Client: The target is a STAS/SEC14 domain-containing protein.

Target sequence: MQVGISKHIKISYRKDMQTVIIRWQQPVSFTEFKLNCLAILGMAKENEAASWLLDCRSKGEVTQQESQWLVEEFYPKALQMVAAQLCVAWLLNPRQMQRLQEGETFTALTEPHPNVHRKAFMTEQEAVDWLEHSIEEYACRPKTN

Starting antibody Fv: VH: QVQLQESGPGLVKPSETLSLTCTVSGFSEKTYFDHWVRQAPGKGLEWLGVIDSDGRPIYNTPFTSRLTISVDTSKNQFSLKLSSVTAADTAVYYCARYGGGLKQHWGQGTLVTVSS VL: EIVLTQSPDFQSVTPKEKVTITCRASQSVSNRLHWYQQKPDQSPKLLIKHASTLLSGIPSRFSGSGSGTDFTLTINSLEAEDAATYYCQQNQRRPFTFGQGTKLEIK

Consultant: All structures and binding effects here are model predictions, so experiments might show something different.

Client: Numbering each chain sequentially, with H: and L: for the antibody's heavy and light chains and no prefix for the target, does L:Q92N send binding up, down or flat?

Consultant: Flat, as predicted. This CDR-L3 glutamine only grazes A139, R141 and N145. The shorter asparagine keeps the amide and still brushes the first two, so little changes. The starting design remains the parent sequence.

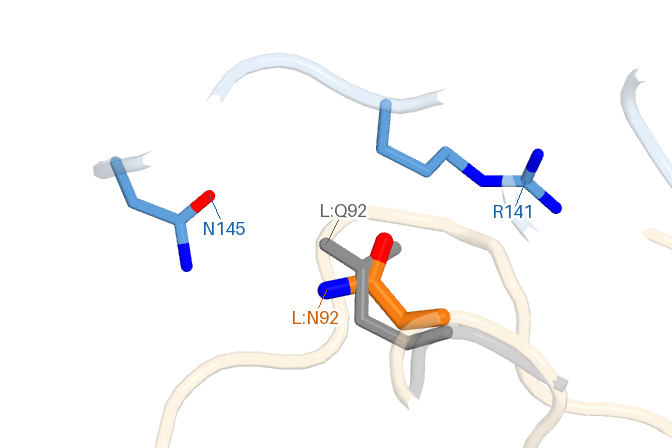
L:Q92N is shown near R141 and N145, with the old side chain gray, the new one orange and target residues blue. In every panel, a dashed line is a polar contact in that particular model; the description keeps to bonds found in a majority of the models.

Client: Does the mutant with H:D52N and H:G100K bind less well than the parent sequence?

Consultant: No, it is predicted to bind about as well, and is not kept. In CDR-H2, H:N52 preserves the hydrogen bond to Y138. In CDR-H3, H:K100 trades glycine's backbone hydrogen bond to H133 for a salt bridge with D129. Elsewhere, L:Q92 engages R141, but H:R56 comes close to the similarly charged R118. Gains and losses may cancel.

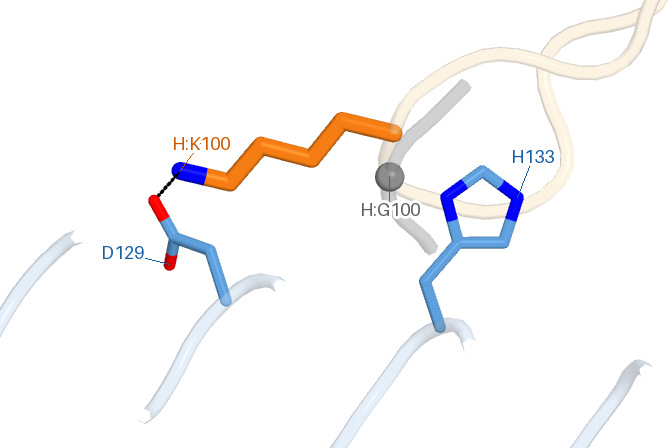
H:G100K is shown with D129 and H133.

Client: Do H:S53E and H:G100Y together tend to improve or spoil binding?

Consultant: They spoil predicted binding badly. In the parent sequence, H:S53 of CDR-H2 skims K119, and the H:G100 backbone bonds to H133. The mutant cannot be placed reliably on the target, so there are no new contacts to explain the loss or single out either edit.

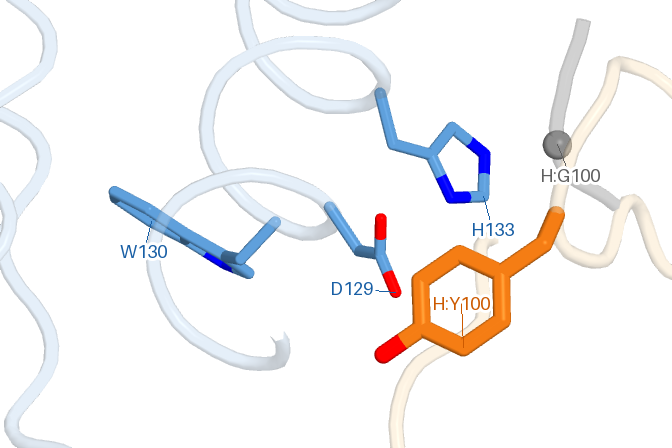
H:G100Y is shown with D129, W130 and H133.

Client: Would ordering H:G100L, H:L102N and L:R94N together give me a better binder?

Consultant: No, a far worse one is expected. The edits alter three contact points: the H:G100 backbone bond to H133, the packing of H:L102 against E136, and the hydrogen bond from L:R94 in CDR-L3 to Q85. The mutant's binding geometry is too uncertain to say which matters most.

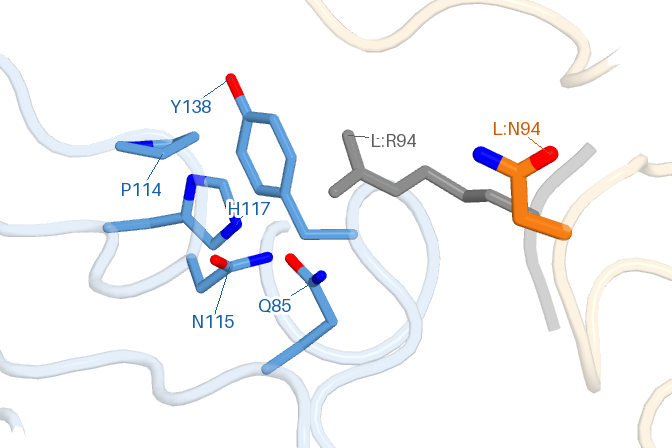
L:R94N is shown with Q85, H117 and Y138.

Client: Verdict on H:T31Q with L:R93Q and L:R94H?

Consultant: Beneficial in the prediction, so this becomes the parent sequence. In CDR-H1, H:Q31 stays against W130, gives up threonine's contacts with H133 and reaches K119 with a hydrogen bond. L:H94 leaves Q85 to bond with the E137 backbone and lay its ring against Y138, while L:Q93 remains peripheral, near A139. H:Y98 also takes over from H:G100 in making a backbone bond to H133. The new contacts of H:Q31 and L:H94 plausibly help, but no edit is isolated.

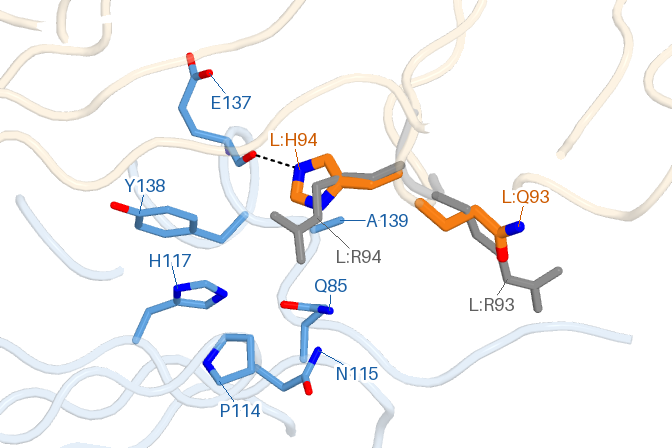
L:R94H and L:R93Q are shown with Q85, E137, Y138 and A139.

Client: Does the mutant with H:K103R, L:Q93R and L:H94N bind less well than this parent sequence?

Consultant: Yes, far less well, as modelled. Beforehand, H:K103 in CDR-H3 has no lasting contact and L:Q93 hardly meets A139, whereas L:H94 holds both E137 and Y138. Losing the histidine is therefore a reasonable suspect, though the mutant has no dependable bound structure to confirm it.

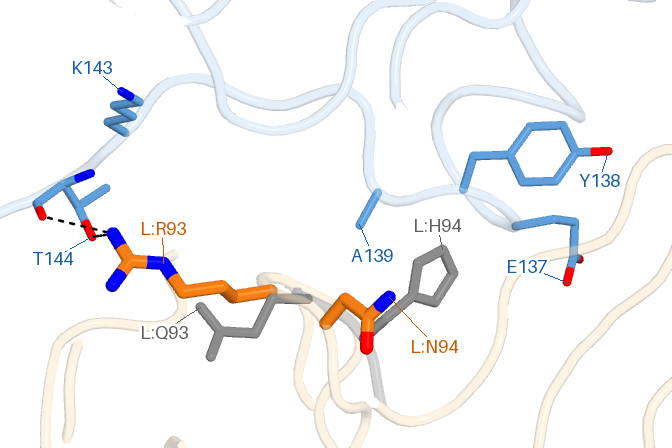
L:H94N and L:Q93R are shown with E137, Y138 and A139.

Client: Does combining H:S53Y, H:G99T and L:Q92L improve or spoil binding?

Consultant: It is predicted to spoil it. H:Y53 now rests against K119 and L:L92 against R141, where the old residues made only glancing contact. In CDR-H3, however, H:T99 loses glycine's backbone bond to H133. Added packing is evidently not enough, and the parent sequence stands.

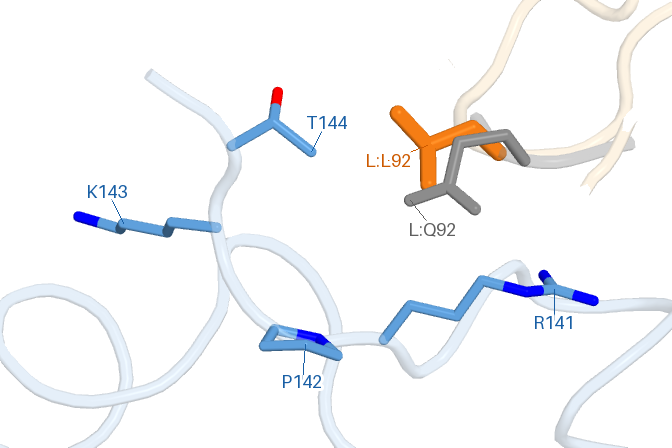
L:Q92L is shown with R141, P142, K143 and T144.

Client: Would ordering H:Q31F, H:R56T and L:F96K together give me a better binder than I have now?

Consultant: No, a worse one, by prediction. H:F31 nestles among F121, E126 and W130 but cannot make glutamine's hydrogen bond to K119. In CDR-H2, the short H:T56 loses arginine's bond to the R118 backbone. In CDR-L3, L:K96 replaces aromatic packing against E137 with a bond to its backbone. Any of these trades could be responsible.

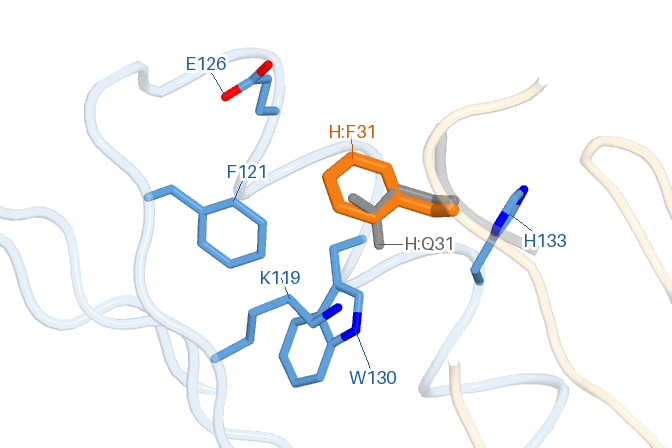
H:Q31F is shown with K119, F121, E126 and W130.

Client: Verdict on L:Q92L alone?

Consultant: Detrimental to predicted binding. Glutamine lightly touches A139, R141, P142 and T144, while leucine settles against R141 only. This largely polar edge may prefer an amide to a hydrophobic side chain, which fits the earlier tolerance of asparagine. The edit may also account for some of the loss when it accompanies H:S53Y and H:G99T.

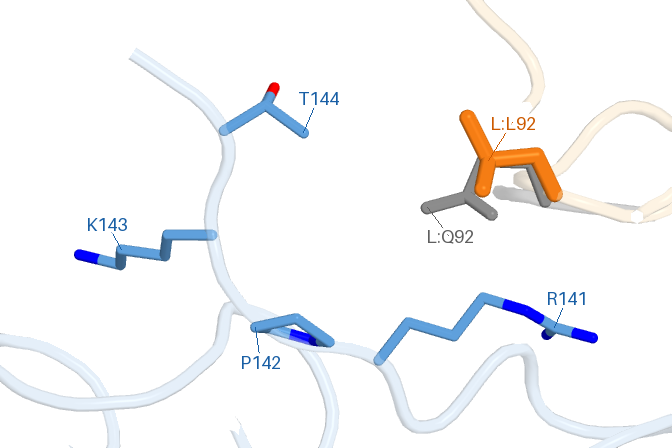
L:Q92L is shown beside the target stretch from R141 to T144.

Client: Up, down or flat: how do H:D54Q and L:R32E affect binding?

Consultant: Sharply down in the prediction. In the parent sequence, H:D54 of CDR-H2 forms a salt bridge with K119. L:R32 of CDR-L1 forms another with E136, bonds to Q18 and lies against R141 despite their like charges. The edits remove both charge pairings and could put an acid beside E136. That explanation is an inference, since the mutant's placement is unreliable.

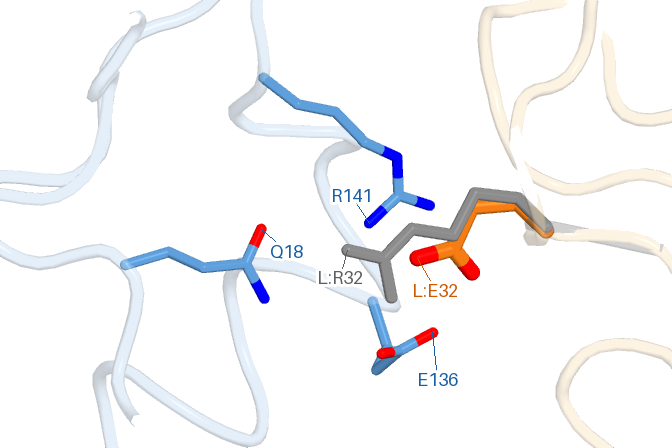
L:R32E is laid onto the parent sequence's pose, with Q18, E136 and R141.

Client: Does H:G100K alone bind less well than the parent sequence?

Consultant: No, it is predicted to bind better, and it is carried forward. Glycine here scarcely reaches H133, whereas lysine lies along D129 and forms a salt bridge with it. A long, positive side chain seems well suited to this acidic part of the helix. H:Q31 also gains bonds to the E126 and W130 backbones. The earlier flat result with this lysine could reflect either H:D52N or the different parent sequence.

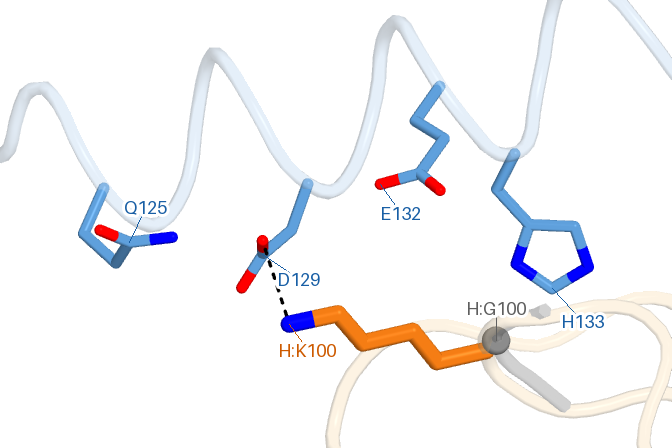
H:G100K is shown with Q125, D129, E132 and H133.

Client: Do H:S53V and H:G99Q tend to improve or spoil binding?

Consultant: They improve computed binding, and both join the parent sequence. Their own contacts do not explain it: H:V53 only brushes K119, as serine does, and H:Q99 loses the backbone bond to H133. H:Q31 also loses its two bonds to the target backbone. The neighboring H:K100 does gain packing against E132 and H133, so the benefit may be indirect, through how the loop sits.

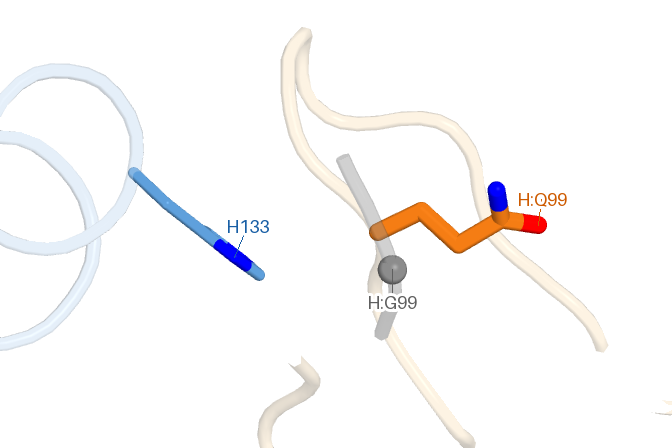
H:G99Q is shown with H133.

Client: Would ordering H:R56T, H:L102G and L:H94N together give me a better binder?

Consultant: No, a worse one is expected. H:T56 exchanges the bond to R118 for one from its own backbone to Y138. H:G102 has no side chain to cover E136, and L:N94 lets go of E137 and Y138. The bond from H:D52 to Y138 disappears too. These losses probably outweigh the contacts gained elsewhere.

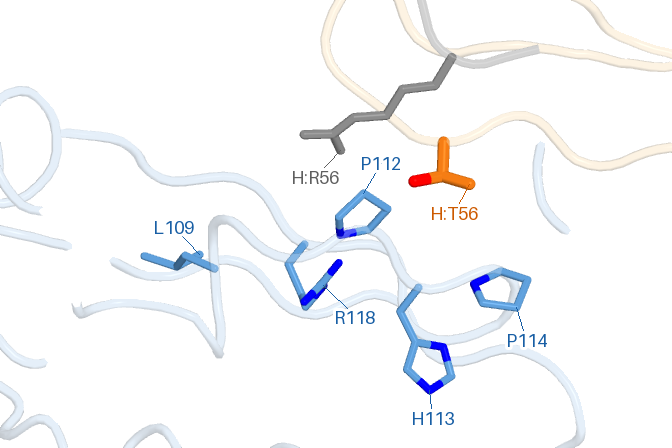
H:R56T is shown with P112, H113, P114 and R118.

Client: Verdict on H:I58F?

Consultant: Neutral for predicted binding, so isoleucine stays. Both side chains sit against Y138 from CDR-H2, and the larger ring also reaches H117. However, the salt bridge between H:D54 and K119 is lost, which may offset the extra packing.

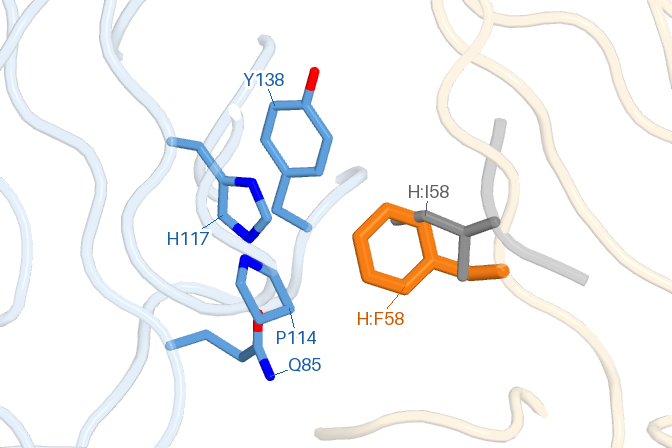
H:I58F is shown with Q85, P114, H117 and Y138.

Client: Up, down or flat for H:K100Y?

Consultant: Far down, as modelled. Lysine runs along D129, E132 and H133, forming salt bridges with both acids. Tyrosine retains only E132, through packing and a hydrogen bond. This suggests that positive charge matters more than bulk, consistent with the poor showing of the earlier mutants carrying tyrosine or leucine here.

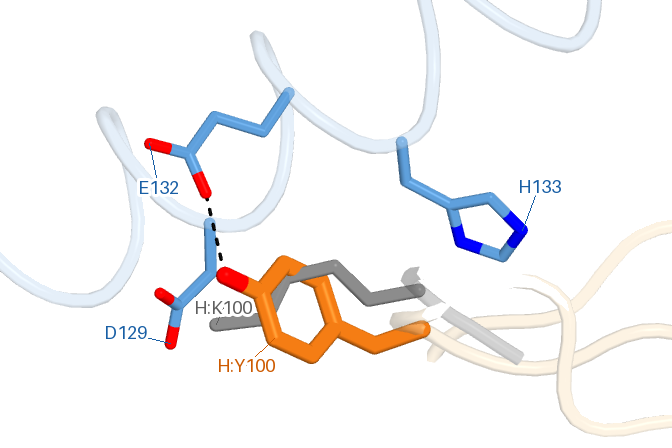
H:K100Y is shown with D129, E132 and H133.

Client: Which design comes out best overall?

Consultant: The one carrying H:T31Q, H:S53V, H:G99Q, H:G100K, L:R93Q and L:R94H. It is predicted to bind far better than the starting design, with a confidently modelled interface.

Final sequence: VH: QVQLQESGPGLVKPSETLSLTCTVSGFSEKQYFDHWVRQAPGKGLEWLGVIDVDGRPIYNTPFTSRLTISVDTSKNQFSLKLSSVTAADTAVYYCARYQKGLKQHWGQGTLVTVSS VL: EIVLTQSPDFQSVTPKEKVTITCRASQSVSNRLHWYQQKPDQSPKLLIKHASTLLSGIPSRFSGSGSGTDFTLTINSLEAEDAATYYCQQNQQHPFTFGQGTKLEIK

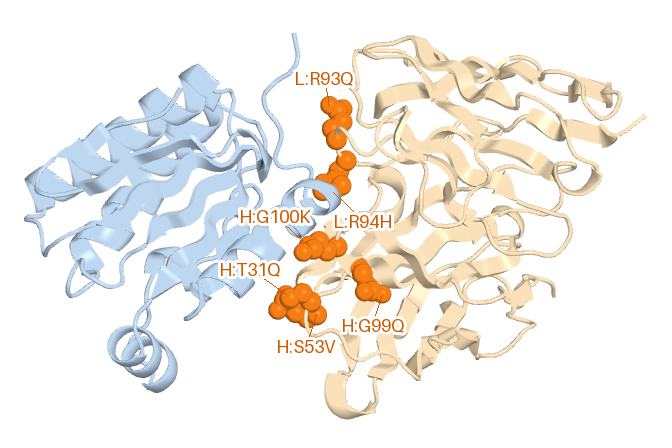
The whole final complex is shown with the target pale blue, the binder pale orange and side chains that differ from the start as orange spheres.

Client: What does this target want from a binder?

Consultant: The predictions favor charge matching along the acidic helix from D129 to Y138: lysine at H:100 for D129 and E132, and arginine at L:32 for E136. Rings and hydrophobic side chains cover the same helix, with H:F33 against H133, E137 and Y138, H:Y98 and L:F96 against E137, H:L102 against E136, and isoleucine or phenylalanine at H:58 against Y138. Histidine at L:94 offers both packing and a hydrogen bond.

Polar partners complete the modelled interface: L:H50 and L:N91 for E136, H:H35 for E137 and H:D52 for Y138. On the nearby strand, H:D54 pairs with K119 and H:R56 reaches the R118 backbone. Many of these preferences rest on contacts or grouped edits alone.

The predictions most directly disfavor tyrosine at H:100 and leucine at L:92. They also go against every combination containing asparagine at L:94 or threonine at H:56, and against disrupting the salt bridges of H:D54 and L:R32 together. Overall, they favor keeping charge pairs and hydrogen bonds over trading them for hydrophobic bulk.